A nanobody against a Delepquintavirus tail assembly protein

The site on this Delepquintavirus tail assembly protein posed a problem of mixed chemistry. Its helices and a short loop placed greasy side chains among glycines, polar groups and positive charges. A binder had to cover the nonpolar surface without burying polar atoms that lacked a partner.

Target sequence: MTKLHVRHGLAVGYCVSGLRGWFKMRNLDFRDFARNGIDYEEKLEHLNDALVLPMVEEAKKEQEQQSGQ

Starting nanobody (VHH): DVQLVESGGGSVQAGGSLRLSCAASGKTLSTSDVGWFRQAPGKEREGVAAGSWEIDVKYYADSVKGRFTVSLDNAENTVYLQMNSLKPEDTALYYCAAPGDYGNNGSNLPSYAYWGQGTQVTVSS

The two are predicted to dock like this:
């Protein structure tokens, strides 16, 4: 499971306003995304939009950095 | 029309501090977002920090975490980058950037559209 947050878009050079537009065009709830994040595999992967992939890489790096069990 | 003007750059010794300003006209920053980028000679431009005050989200590159802070002065429509504990490797031309209109044109890359001219930061050892 790869949970994307707004910060992952910011890390790869995307902006909040751009992400909001991207979500709006796809009828995805940006407010919920900004508040709670979004599951890539469940909600985004089937869209086949390569623009999301840099965010996925960033989220995976973040997960690897977390000290957890 | 949107215009961004950076200021506050200069020369400082390592360990010092500087505060950069990004003043905007034609866009209200409290309901938008701002990114800070930098480019050193011979290197690619890199993202340093970003913020959206509308949704209370901030990002900092690993190289500046704990040293740099973004903030907003709503009355002056100006975003600041506070840079503390500066290092020679922070030497670069610093830019602020703001988004364009990505509304129903949303197949475009969600990147910043407006950029300032940049302000030079030089940190000597």
């Amino acid at each position: 499971m790869t949970k994307l947050h707004v910060r992952h878009g910011l890390a790869v050079g995307y902006c909040v306003s751009g992400l909001r537009g991207w979500f709006k065009m796809r009828n995805l709830d940006f407010r919920d995304f900004a508040r709670n994040g979004i599951d890539y595999e469940e909600k985004l992967e089937h869209l086949n939009d390569a623009l999301v992939l840099p965010m996925v890489e960033e989220a995976k790096k973040e997960q690897e950095q977390q000290s957890g069990q | 029309d949107v215009q961004l003007v950076e200021s506050g750059g200069g020369s400082v010794q390592a360990g010092g501090s500087l505060r950069l300003s990004c003043a905007a006209s034609g866009k209200t920053l409290s309901t938008s977002d701002v990114g800070w980028f930098r480019q050193a000679p011979g290197k690619e431009r890199e993202g340093v920090a970003a913020g959206s005050w509308e949704i209370d989200v901030k990002y900092y590159a690993d190289s500046v975490k704990g040293r740099f802070t973004v903030s907003l002065d709503n009355a002056e429509n100006t975003v600041y980058l506070q840079m503390n504990s500066l290092k020679p490797e922070d030497t670069a031309l610093y830019y602020c950037a703001a988004p364009g209109d990505y509304g129903n044109n949303g197949s475009n890359l969600p990147s910043y559209a407006y950029w300032g001219q940049g302000t030079q930061v030089t940190v000597s050892s």

Numbering runs sequentially along each chain, not by an antibody scheme. All structures and outcomes were computed, not measured, so changes in binding reflect how favorably each variant's modelled interface was rated. Every substitution was in the binder, and each mutant was built on and compared with the current lead, initially the starting design.

Mutant 1. V57A/L109I decreased predicted affinity. V57 in CDR2 had rested against target V6, and L109 in CDR3 against target Y14 and L51. The mutant could not be placed reliably on the target. Shortening one hydrophobic side chain and moving the branch point of another may have loosened the fit, but their effects could not be separated.

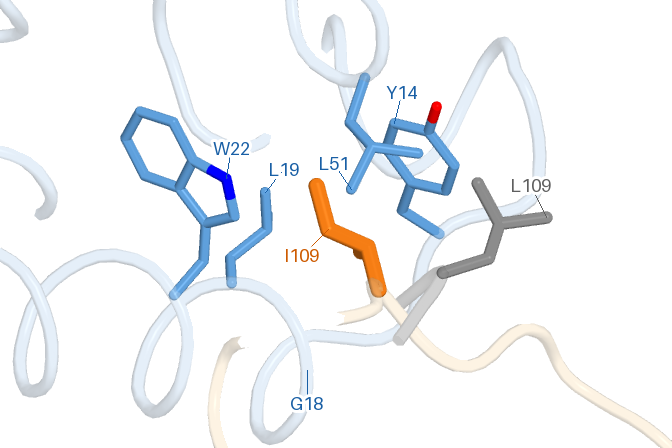
L109I near target Y14, W22 and L51, with the old side chain gray, the new one orange and target residues blue. Here and below, any dashes link polar atoms that lie close in one sampled model; a bond that most other predictions lack is treated as absent in the text.

Mutant 2. S52N/Y59W came out ahead in the prediction. Both CDR2 positions kept their partners: N52 lay against target V16, and W59 against target L10 and A11. Binder P110 gained target L19, while binder A50 and V57 lost their contacts. The broader indole may have covered the nonpolar helix face better, though neither substitution was tested alone. The pair entered the current lead.

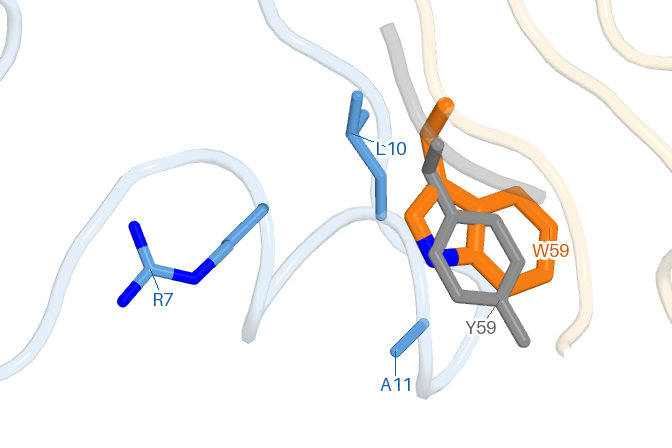
Y59W beside target R7, L10 and A11.

Mutant 3. With S111Y, predicted affinity increased. The CDR3 serine had only grazed target G13, Y14 and C15, whereas tyrosine packed against Y14, plausibly supplying useful aromatic surface. Binder A50 and V57 recovered their contacts, and P110 reached target L51. Binder D33 lost its contacts with target C15 and V16 but still hydrogen-bonded to S17. The current lead now carried S52N/Y59W/S111Y.

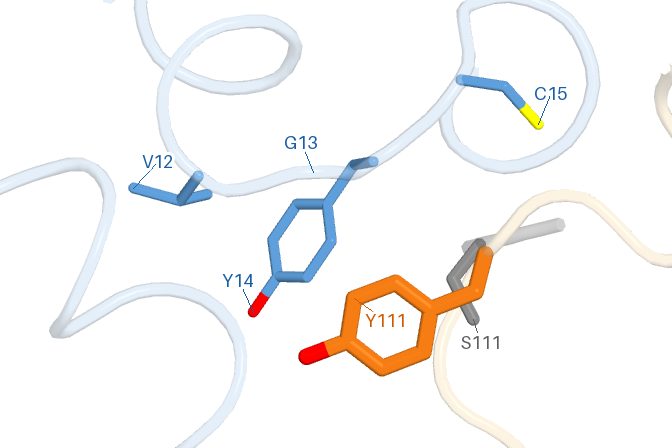
S111Y beside target G13, Y14 and C15.

Mutant 4. G106S/P110F fell behind in the prediction. In CDR3, position 106 merely brushed target M25 either way. F110 kept the backbone hydrogen bond to target C15 and the contact with G18, but lost proline's packing against Y14 and L51. Phenylalanine may have been too bulky here, although losing a flexible glycine could also have mattered.

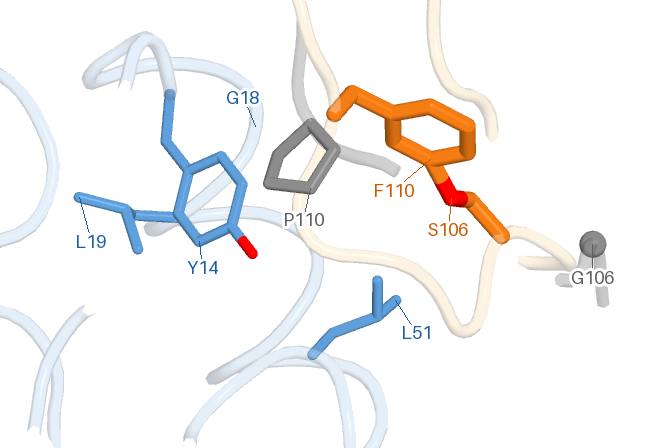
P110F, from G106S/P110F, with target Y14, G18, L19 and L51.

Mutant 5. E54I sharply decreased predicted affinity. E54 in CDR2 had formed a salt bridge with target R20, and the mutant had no dependable binding mode. Isoleucine cannot pair with arginine, so the lost charge was a likely contributor.

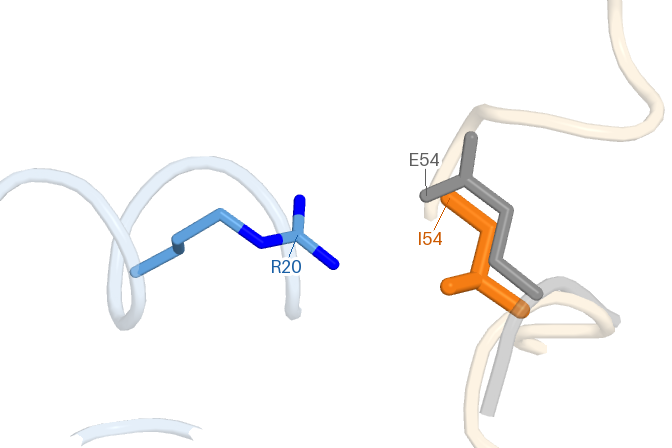
E54I and target R20, with the variant laid onto the earlier design's pose.

Mutant 6. E54P/G103N/Y111T came out behind in the prediction. P54 gave up the salt bridge to target R20, N103 in CDR3 lost glycine's faint touch on target M25, and the smaller T111 still met target Y14. Any of these could have contributed. The complex kept a defined pose, so the salt bridge was apparently helpful without being indispensable.

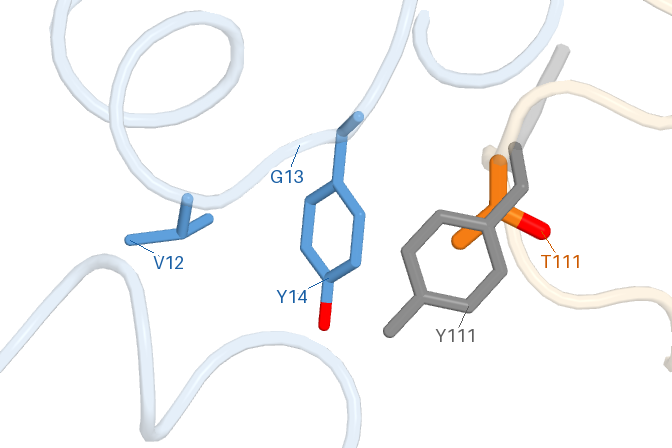
Y111T beside target V12, G13 and Y14.

Mutant 7. Predicted affinity dropped steeply with A50W/P99F. A50 in CDR2 had contacted target L10, and P99 in CDR3 target S17. No trustworthy pose emerged with aromatic rings at these compact positions. Crowding was a reasonable explanation, but it could not be assigned to either one.

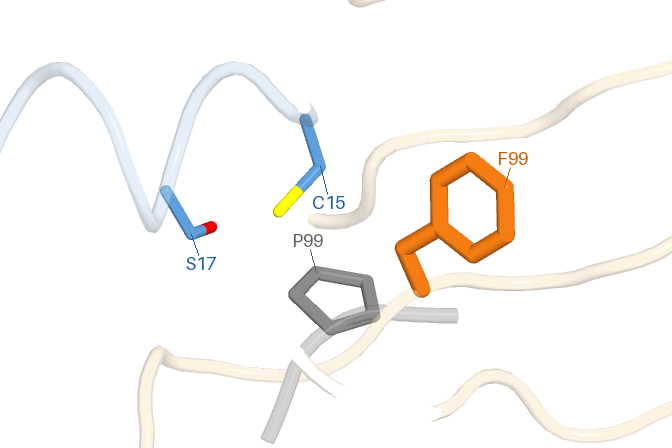
P99F beside target C15 and S17.

Mutant 8. E54L/P110I finished far behind in the prediction. Leucine removed the charge facing target R20, while isoleucine replaced a proline nestled against target Y14, G18 and L51. The mutant's placement was uncertain. Since E54I alone had behaved similarly, this said little about isoleucine at 110.

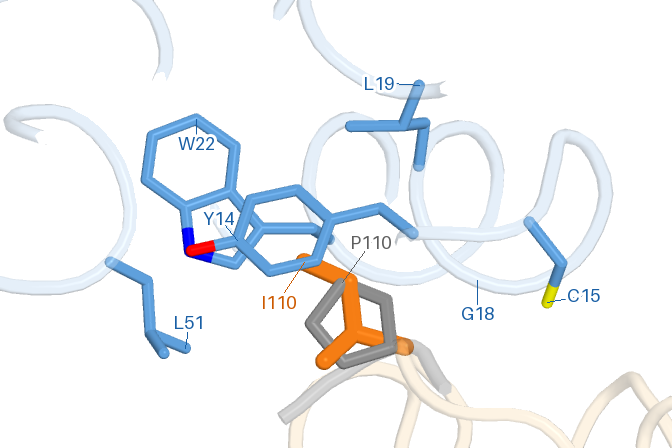
P110I among target Y14, C15, G18, L19, W22 and L51.

Mutant 9. D33A caused a large decrease in predicted affinity. This CDR1 aspartate had hydrogen-bonded to both the backbone and side chain of target S17, near the start of a helix. Backbone NH groups in a first helical turn lack partners within the helix, which suits a carboxylate. Alanine offered no substitute, and the mutant lacked a reliable pose, suggesting that D33 was an anchor.

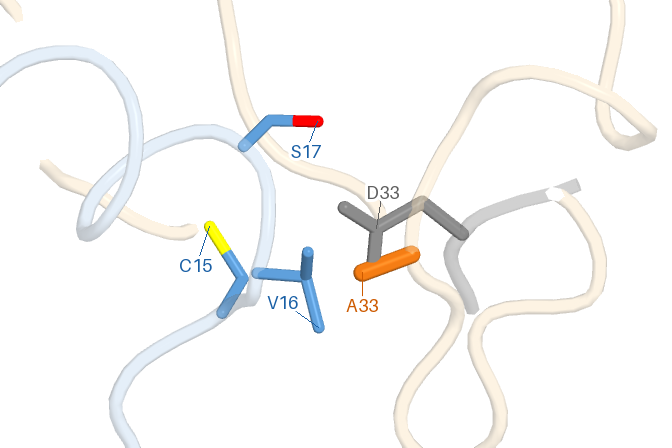
D33A near target C15, V16 and S17, with the variant laid onto the earlier design's pose.

Mutant 10. Y111W came out behind in the prediction. Tryptophan kept tyrosine's contact with target Y14 and added L51. Binder D33 also regained target C15 and V16, while binder V57 lost target V6. The larger ring may have shifted the binder, but the contacts did not clearly explain the decline.

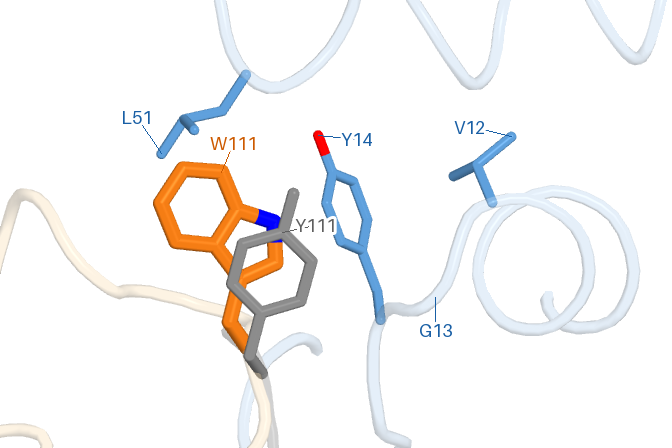
Y111W with target V12, G13, Y14 and L51.

Mutant 11. For P99D, predicted affinity decreased greatly. Aspartate replaced proline's packing against target S17 with a hydrogen bond, and binder V57 again lost target V6. The new bond may not have repaid the cost of burying a charge near binder D33, which also engaged S17. Proline's rigidity may have been missed as well.

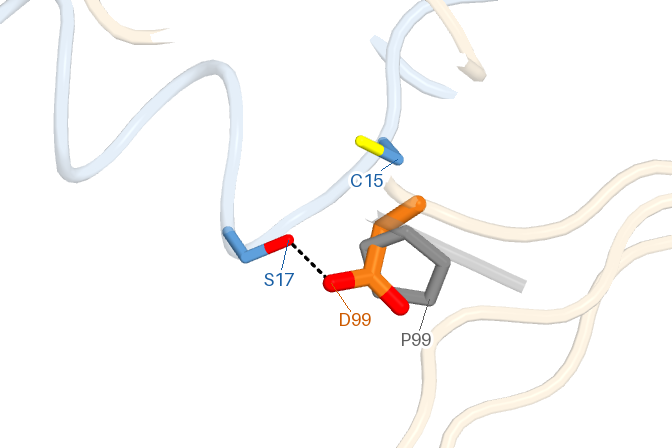
P99D beside target C15 and S17.

Mutant 12. D33P/W59F/Y102R landed well behind in the prediction. It removed D33's hydrogen bonds to target S17, shrank the ring on target L10 and A11, and put a charge where Y102 in CDR3 had covered target C15, S17 and G18. No convincing pose resulted. Losing D33 could have sufficed, leaving the other substitutions hard to judge.

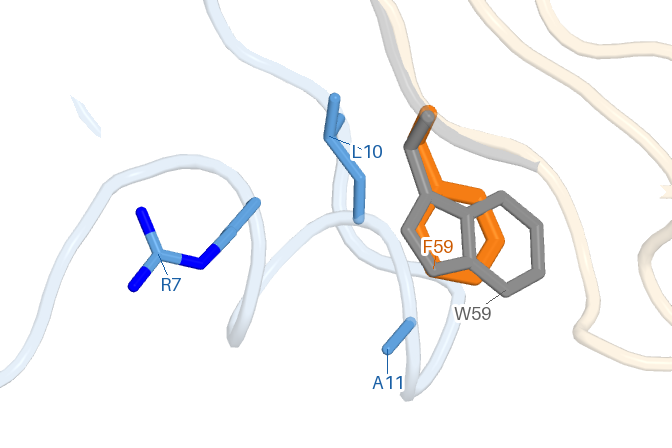
W59F near target R7, L10 and A11, with the variant laid onto the earlier design's pose.

Mutant 13. D33Y strongly decreased predicted affinity. The aspartate that had bonded to target S17 became a bulky ring, and the binder again could not be positioned with confidence. With smaller and larger replacements both faring badly, the short carboxylate itself appeared to matter.

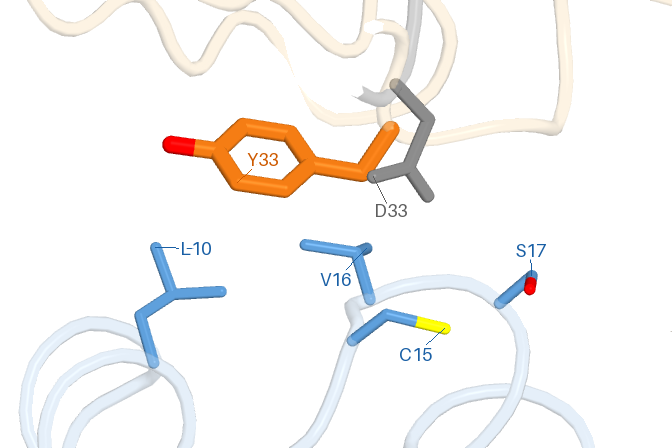
D33Y with target L10, C15, V16 and S17.

Mutant 14. Y112R trailed the current lead in the prediction. The CDR3 tyrosine had packed against target Y14 and C15. Arginine kept the C15 contact and hydrogen-bonded to the backbone of target G13 and Y14, but lost the packing on Y14. Such bonds compete with water and may have been worth less than the aromatic contact.

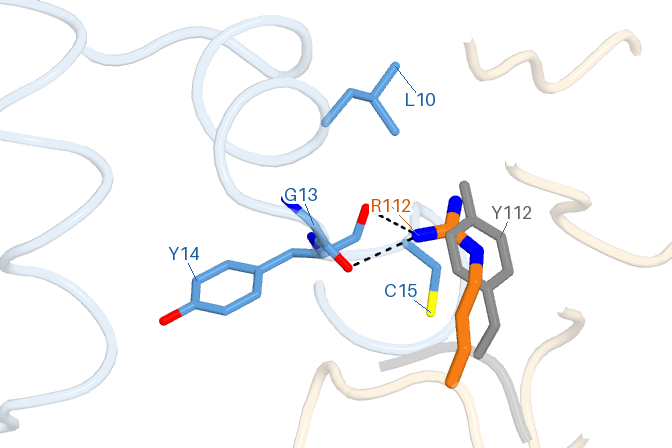
Y112R with target L10, G13, Y14 and C15.

Mutant 15. Y102G lowered predicted affinity. Tyrosine had lain across target C15, S17 and G18, whereas glycine made no lasting contact. A flat ring can approach a helix closely over a glycine such as G18, and removing it probably uncovered that surface and loosened CDR3.

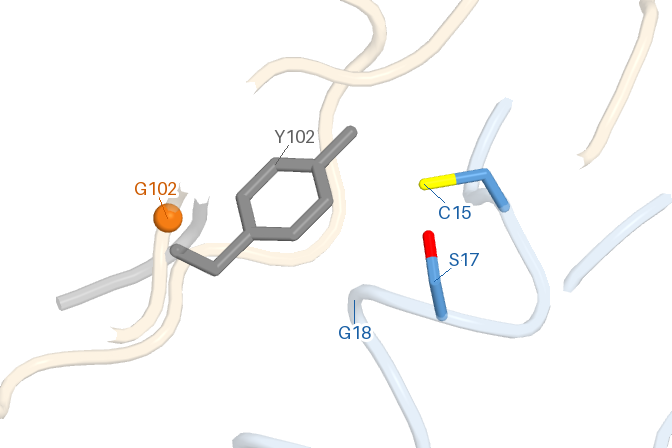
Y102G beside target C15, S17 and G18.

Mutant 16. S32D/L109T/P110A increased predicted affinity. Position 32 in CDR1 made no stable contact before or after. T109 only skimmed target G18 and L51, where leucine had packed against L51. A110 kept target Y14, G18 and the backbone bond to C15, exchanging L51 for L19. Elsewhere in CDR3, N104 gained a backbone-mediated hydrogen bond with target K24, and S107 settled against target G21 with a backbone-to-backbone bond. Smaller side chains may have let the loop approach the helix, though no substitution was isolated. All three were kept.

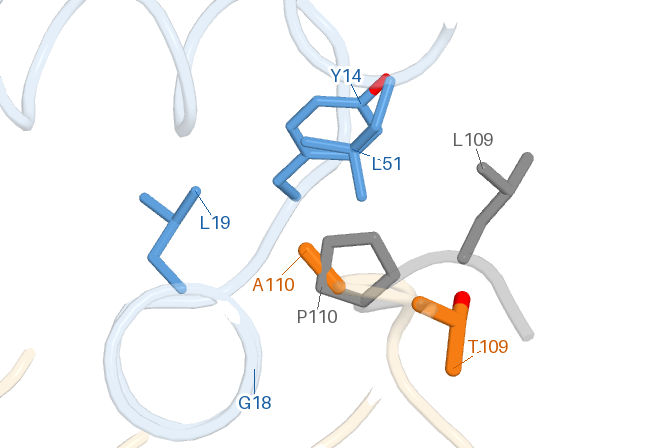
P110A and L109T with target Y14, G18, L19 and L51.

The best design carried S32D/S52N/Y59W/L109T/P110A/S111Y. It came out far ahead of the start in the prediction, with moderate confidence in its modelled interface.

Final sequence: DVQLVESGGGSVQAGGSLRLSCAASGKTLSTDDVGWFRQAPGKEREGVAAGNWEIDVKWYADSVKGRFTVSLDNAENTVYLQMNSLKPEDTALYYCAAPGDYGNNGSNTAYYAYWGQGTQVTVSS

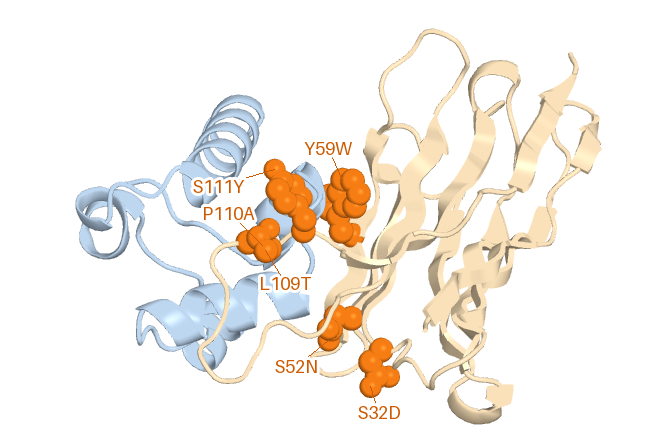
The whole final complex, with the target pale blue, the binder pale orange and side chains that differ from the start as orange spheres.

For this target, the predictions favored a binder with well-placed acids: D33 hydrogen-bonding at target V16 and S17, and E54 pairing with target R20. They also favored aromatic cover, with Y102 over target C15, S17 and G18, and Y111 and Y112 against target Y14. Compact P99 suited the spot beside S17. Binder A50, V57 and W59 covered the nonpolar face around target V6, L10 and A11, while N52 and I55 met target V16. Small residues at 109 and 110 accompanied closer CDR3 contact with the helix bearing target G21 and K24. The support for N52, W59, T109 and A110 came only from combined substitutions.

The predictions argued against replacing D33 or E54, placing an acid at 99, stripping the ring from 102, enlarging 111 to tryptophan or trading Y112 for arginine. Bulky residues at 50, 99 and 110 were also disfavored, though only in combinations. Extra contacts or hydrogen bonds did not by themselves raise predicted affinity.